User: I have a cupin from the Terrabacteria group as the target, and a nanobody as the binder.

Target: MSEPRLTRRGDSTELSERALRAALSSEGLAPYAWGNPPGDAYPPHRHAFSKILVCVAGSIRIDLVDIGTSIDLAPGDRLDLPAGILHVASVGAEGVTCLEAHRNH

Starting nanobody: EVQLQESGGGLVQAGGSLRLSCAASGRTFRTVLMGWFRQAPGKEREFVAEIIWSDGSAYYADSVKGRFTISRDNAKNTVYLQMNSLKPEDTAVYYCAAYEPGPSGYDYWGQGTQVTVSS

A model of the two together, with the target as the first chain:
């Protein structure tokens, strides 16, 4: 079973959306951006696909319900979330902008 | 709320072709990508193909590369799956899916269309 993988921003990581998008594209991924203001808690859910989530601005918290772990993503941080992992997302107090890509297989 | 309706399934002999359609309706469409999954009896639902709505980039499972083509018609809010060189192992219920980005990440699913490939 694949496990979630958290990759923290390195000191040399450029935080622009353009640079973060280019890094994902260099891996053969097709990133797309989304953003949300702070809002209500969302119900737990899971996807039939694996996703990669990169925080560009603001923050977002991912609670991995069945694993019992919470992950806070700050700008430049990346979470590789395997398909089928039950999670809850909470947008930080300043909102969030993220890049997301899907890895199907 | 988005509703998805698949069509085009059926019975076909091995080596044959089918074209599936998935029409999206409901609220103004903001889904970032649409795709196809399939589920054979006793197996988990598996990814087949997806297309990014904004630029038409398509991605495929290894088992269907070179045989299946996903495409879209933005004016009709419809995606297609052209399935060529069909094999008995392609037999499954094919589901259309749409993904709406955001913290909830709502997945929308159709009810499925049966594809049966006889040898």
């Amino acid at each position: 079973m694949s496990e979630p993988r958290l990759t923290r921003r390195g000191d040399s990581t450029e935080l622009s959306e353009r640079a973060l998008r280019a890094a994902l594209s260099s891996e053969g991924l097709a990133p797309y951006a989304w953003g949300n203001p702070p809002g209500d808690a969302y119900p737990p859910h899971r996807h039939a696909f694996s996703k990669i989530l990169v925080c560009v601005a603001g923050s977002i918290r991912i609670d991995l319900v069945d694993i019992g772990t919470s992950i806070d993503l700050a700008p430049g941080d990346r979470l590789d979330l395997p398909a089928g992992i039950l999670h809850v997302a909470s947008v930080g107090a300043e909102g969030v902008t993220c890049l997301e890509a899907h890895r199907n297989h | 709320e988005v509703q998805l309706q698949e069509s085009g399934g059926g019975l076909v002999q091995a080596g044959g072709s089918l074209r599936l359609s998935c029409a999206a309706s409901g609220r103004t469409f903001r889904t970032v990508l649409m795709g196809w999954f399939r589920q054979a009896p006793g197996k988990e639902r598996e990814f087949v193909a997806e297309i990014i709505w904004s630029d038409g980039s398509a991605y495929y499972a290894d088992s269907v590369k070179g045989r299946f083509t996903i495409s879209r018609d933005n004016a009709k809010n419809t995606v297609y799956l052209q399935m060529n060189s069909l094999k008995p192992e392609d037999t499954a219920v094919y589901y259309c899916a749409a993904y709406e980005p955001g913290p909830s990440g709502y997945d929308y699913w159709g009810q499925g269309t049966q594809v049966t490939v006889s040898s």

How does this design sit?

Model: The structures and effects I describe come from computer prediction, and real binding may differ. Numbering is sequential along each chain, without an antibody scheme.

The binder's CDR3 loop makes most of the contact. Its Y99 lies against target H47, F49, E100 and H102, hydrogen bonding to E100. Its P101 and P103 rest on target W34, with P103 also reaching N36, Y42 and V91, while its S104 and D107 hydrogen bond to target H45 and H47, respectively. CDR1 meets target Y32 and H102, and CDR2 and the framework meet target N104 and A48. Each trial is compared with the template, meaning the best design so far.

User: Give me a call on S to G at position 104 with Y to H at position 106: keep, cut, or indifferent?

Model: Keep; predicted binding improves, so this becomes the template. In CDR3, G104 gives up serine's contact with target Y42, but its backbone now bonds to target H47 as well as H45. H106 grazes target H47, where tyrosine had no steady partner. Binder G102 gains a backbone bond to target E100, while binder P101 leaves W34. Glycine's flexibility may let the loop settle closer, though neither mutation is tested alone.

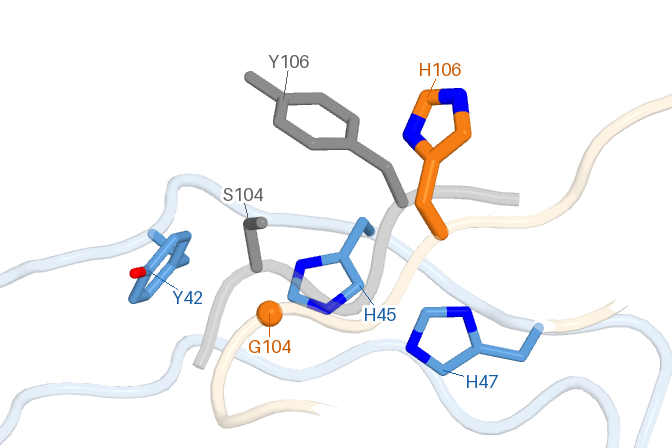
S to G at position 104 and Y to H at position 106, with old side chains gray, new ones orange, and target Y42, H45 and H47 blue. These views use one predicted model apiece and draw its polar contacts as dashes; only those that persist from model to model count as bonds in the text.

User: Is P to F at position 103 better, worse, or the same as the template?

Model: Better, by prediction, and it carries forward. Proline touches target W34, N36 and Y42; phenylalanine keeps those and reaches D40, A41, I60 and V91. The larger ring probably fills a mostly hydrophobic pocket that proline only begins to occupy. Binder I52 and S57 also pick up target N104, while binder V32 leaves target Y32.

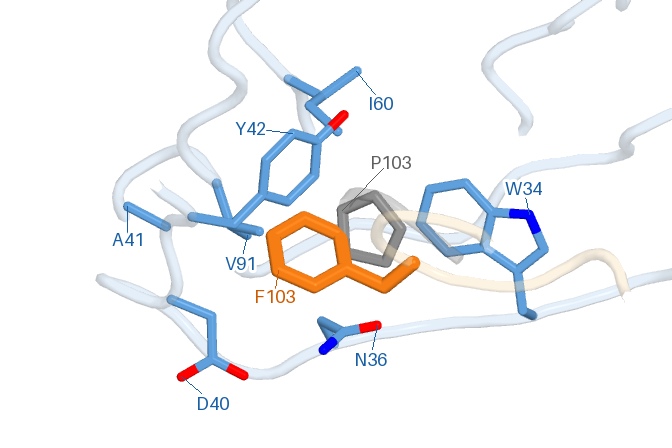
P to F at position 103, with target W34, N36, Y42, I60 and V91.

User: Tell me what I to Q at position 52 with G to T at position 105 does to affinity.

Model: It lowers predicted affinity, so the template stays. In CDR2, Q52 trades isoleucine's nonpolar contact with target N104 for a hydrogen bond. In CDR3, T105 meets target Y42 and H45, where glycine only brushed H47. Meanwhile the binder loses its links from V32 to target H102, S57 to N104 and Y59 to H105. The gains apparently fail to cover those losses, and either mutation could be responsible.

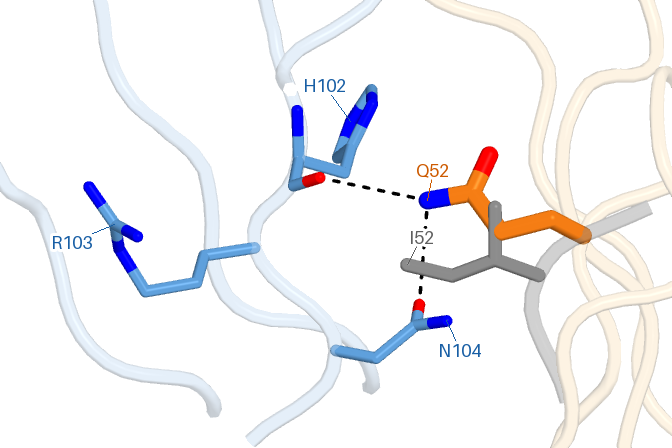
I to Q at position 52, with target H102, R103 and N104.

User: Is L to I at position 33 likely to make the binder stickier?

Model: Yes, likely stickier in the prediction, and it joins the template. This CDR1 residue keeps target F49 and lets go of H102, while the hydrogen bond to target N104 passes from binder S57 to E50. Isoleucine's branch near the backbone may fit better beside F49, but the contacts alone do not explain the gain.

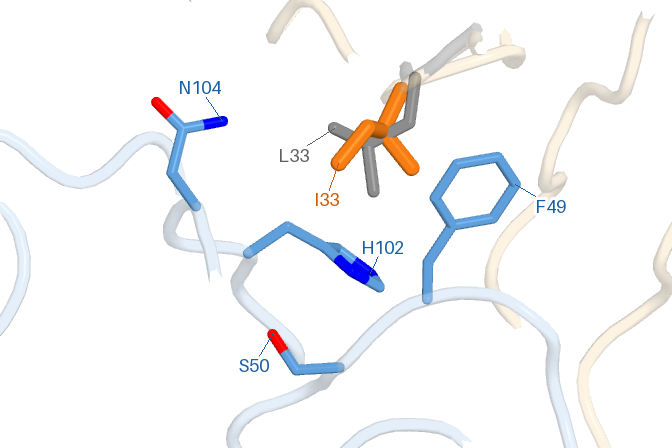
L to I at position 33, with target F49, H102 and N104.

User: Keep, cut, or indifferent on F to Y at position 103?

Model: Cut; predicted binding worsens sharply, and no reliable complex emerges. The template's phenylalanine sits among target W34, Y42, I60, A89 and V91. Tyrosine adds only a hydroxyl, which suggests the pocket lacks either room or a polar partner for it.

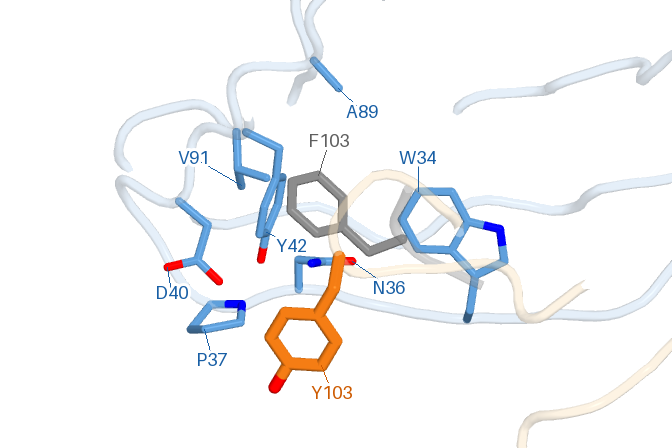
F to Y at position 103, with target W34, Y42, A89 and V91.

User: Is S to V at position 57 with F to A at position 103 better, worse, or the same?

Model: Much worse, as modelled. V57 in CDR2 loses serine's faint contact with target N104. A103 keeps target W34, N36 and Y42 and adds a backbone bond to N36, but no longer reaches D40, A41, I60, A89 or V91. Binder E50 also loses its bonds to target N104 and H105. An emptied pocket is the likelier cause, although the pairing leaves that unproven.

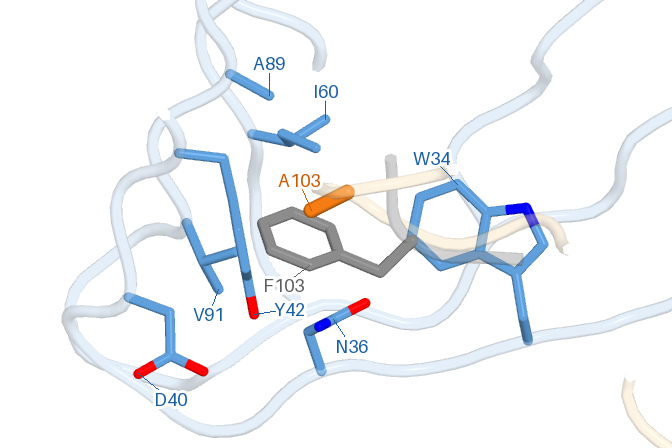
F to A at position 103, with target W34, N36, Y42, I60 and V91.

User: What does A to I at position 98 do to affinity?

Model: It lowers predicted affinity greatly, leaving no dependable docking. The template's alanine, at the base of CDR3, just grazes target F49. A bulky branched side chain may crowd that spot or disturb how the loop leaves the framework.

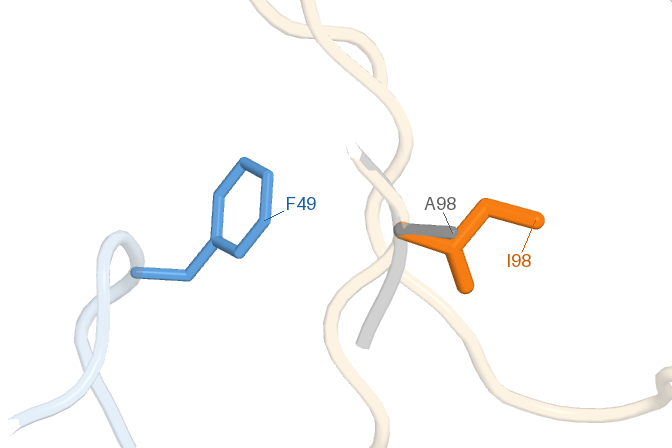
A to I at position 98, laid onto the template's pose, with target F49.

User: Would A to N at position 58 make it stickier?

Model: No, predicted binding is about unchanged, so the template stands. Alanine in CDR2 lightly touches target N104, and asparagine forms a backbone hydrogen bond to it. A bond at this edge may merely replace one to water, bringing little net gain.

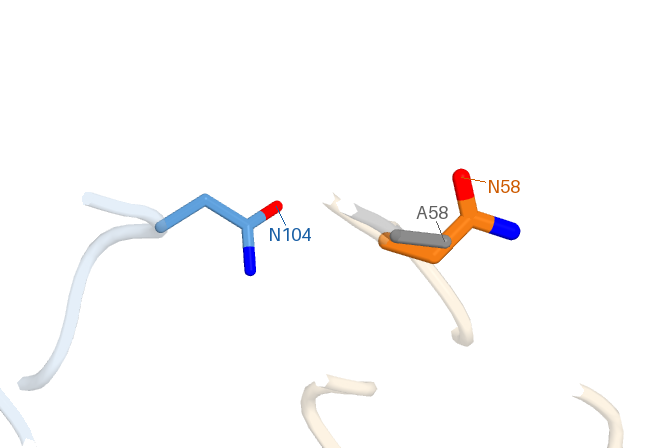
A to N at position 58, with target N104.

User: What is your call on G to P at position 102?

Model: Cut; binding is expected to worsen greatly, and the binder finds no convincing placement. The template's G102 in CDR3 bonds through its backbone to target E100. Proline has no backbone NH to donate and restricts the loop's shape, either of which could undo that fit.

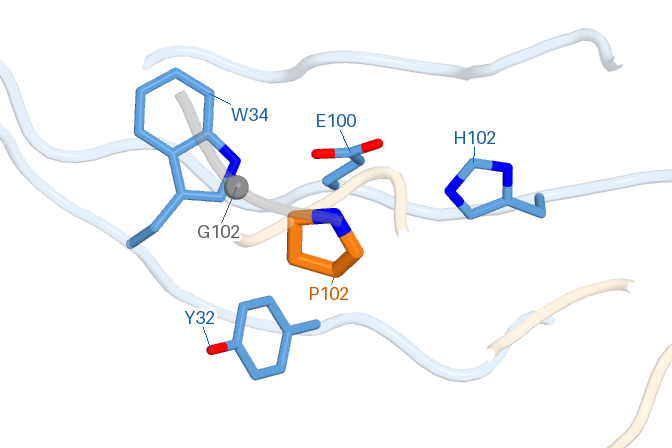
G to P at position 102, laid onto the template's pose, with target Y32, W34, E100 and H102.

User: How does I to L at position 33 with Y to L at position 99 compare with the template?

Model: Far worse in the prediction, with no trustworthy complex. The template's I33 touches target F49, while its Y99 lies among target H47, F49, E100 and H102 and bonds to E100. Earlier designs dock with L33, so suspicion falls on L99, which has neither the ring nor the hydroxyl.

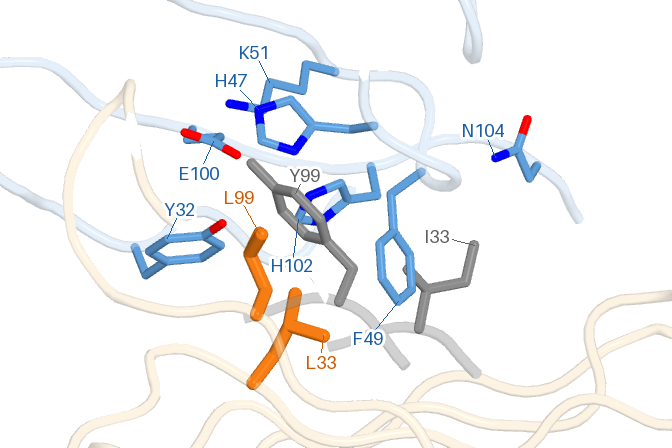
I to L at position 33 and Y to L at position 99, with target H47, F49, E100 and H102.

User: Tell me what P to L at position 101 does to affinity.

Model: It lowers computed affinity steeply, and the binder's position becomes uncertain. Proline here rests against target Y32 and E100. Its compact ring probably also braces CDR3, which the longer, more flexible leucine would not do.

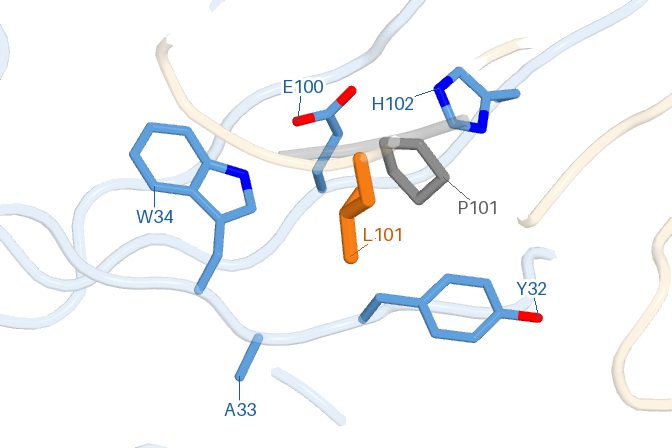
P to L at position 101, with target Y32, W34 and E100.

User: Is Y to W at position 99 likely to make it stickier?

Model: No, it is predicted to be far less sticky, with no credible docking. Tryptophan is aromatic but wider, and lacks tyrosine's hydroxyl for bonding to target E100. The space among target H47, F49 and H102 seems to suit tyrosine's particular shape and polar tip.

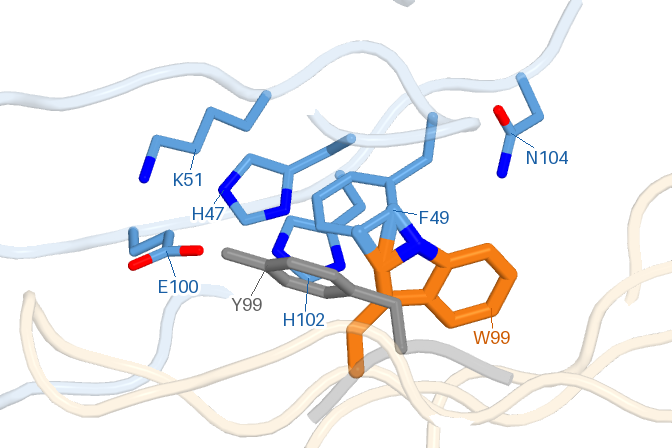
Y to W at position 99, with target H47, F49, E100 and H102.

User: Keep, cut, or indifferent on Y to F at position 59 with P to G at position 101?

Model: Cut; predicted binding worsens. F59 in CDR2 keeps tyrosine's contacts with target N104 and H105, but G101 only skims target Y32 and E100, where proline sat snugly. Binder E50 loses its bond to target N104, though CDR1 picks up target Y32 and H102. A looser CDR3 would fit the earlier leucine result, but the two mutations cannot be separated.

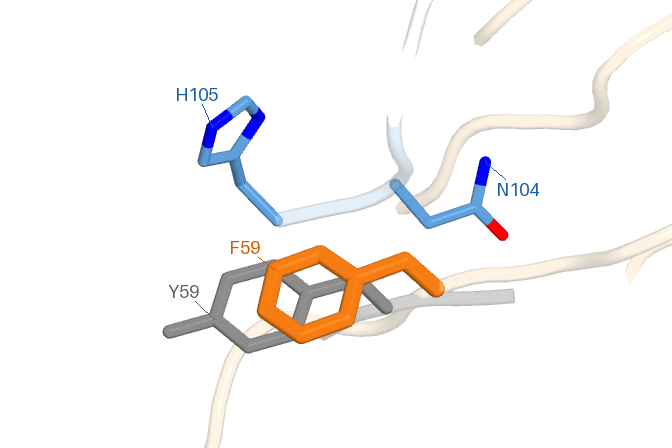
Y to F at position 59, with target N104 and H105.

User: Is G to S at position 35 better, worse, or the same?

Model: Much worse, by prediction, with no well-defined complex. This glycine at the end of CDR1 makes only slight contact with target F49. Its lack of a side chain may be what leaves room for that ring, so even serine could intrude.

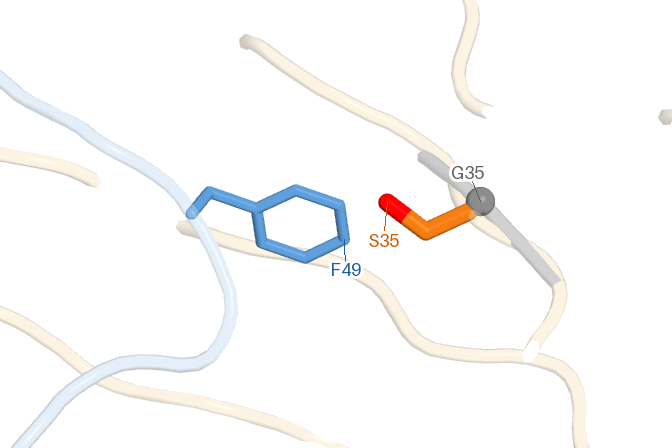
G to S at position 35, laid onto the template's pose, with target F49.

User: What does A to V at position 98 with D to E at position 107 do to affinity?

Model: It lowers expected affinity sharply, and no reliable arrangement remains. The template's A98 borders target F49, and its D107 bonds to target H47 and the backbone of A48. Valine may crowd position 98, as isoleucine seems to, while the longer glutamate may overshoot aspartate's partners. Either could be enough.

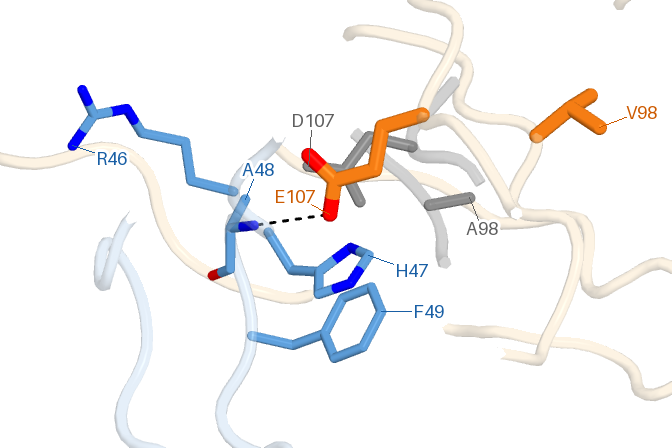
A to V at position 98 and D to E at position 107, with target H47, A48 and F49.

User: Would F to Y at position 103 with D to E at position 107 make it stickier?

Model: No, far less sticky as modelled, again without a dependable complex. The mutations alter both the ring in the target's W34 pocket and the aspartate bonded to target H47 and A48. Y103 alone already has this effect, so the trial says little about E107.

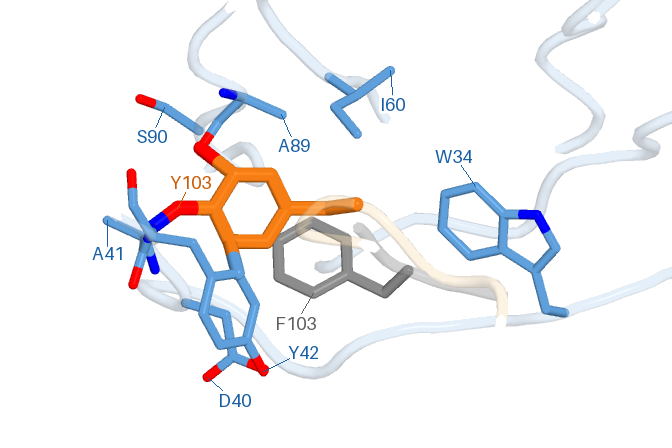
F to Y at position 103, with target W34, Y42, I60 and A89.

User: Give me a call on V to Y at position 32.

Model: Cut; predicted binding worsens greatly. Valine in CDR1 leans on target H102, whereas tyrosine finds no lasting partner. Binder I33 takes up H102, but binder I52 loses target R103. The large ring may not fit where valine does, shifting the neighbouring loops.

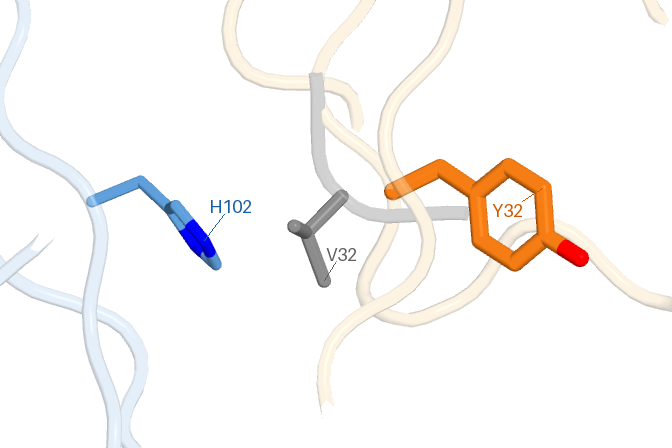
V to Y at position 32, with target H102.

User: Which design comes out best overall?

Model: The template carrying L to I at position 33, P to F at position 103, S to G at position 104 and Y to H at position 106. It is predicted to bind far better than the start, with a confidently modelled interface.

Final nanobody: EVQLQESGGGLVQAGGSLRLSCAASGRTFRTVIMGWFRQAPGKEREFVAEIIWSDGSAYYADSVKGRFTISRDNAKNTVYLQMNSLKPEDTAVYYCAAYEPGFGGHDYWGQGTQVTVSS

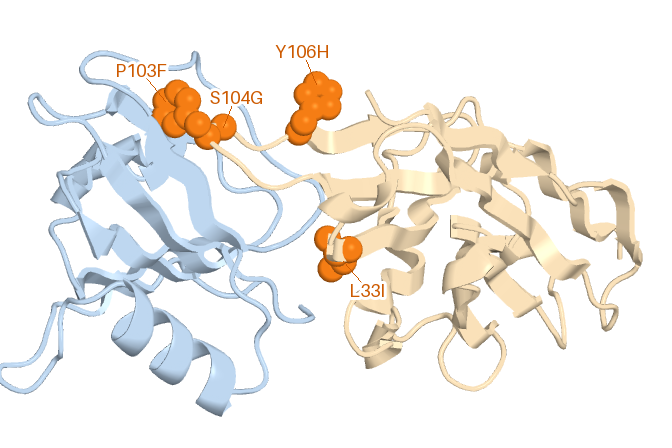
The final complex, with the target pale blue, the binder pale orange, and side chains that differ from the start as orange spheres.

User: What does this target want from a binder?

Model: The predictions favor an interface carried by CDR3. They favor phenylalanine at binder position 103, in the pocket formed by target W34, Y42, I60, A89 and V91, and tyrosine at 99, beside target F49 and bonded to E100. Around these, the best design has a rigid proline at 101, glycines at 102 and 104 whose backbones bond to the target, and aspartate at 107 against target H47, though that aspartate is never changed alone.

In CDR1, the predictions favor compact branched side chains: valine at 32 against target H102 and isoleucine at 33 against F49. In CDR2, E50, I52 and Y59 hold the target's tail from R103 to H105, while position 58 accepts alanine or asparagine.

They disfavor added bulk at binder positions 32, 35 and 98, a hydroxyl on the ring at 103, tryptophan at 99, leucine at 101 and proline at 102. Shrinking 99 or 103 also looks costly, although that evidence comes from paired mutations.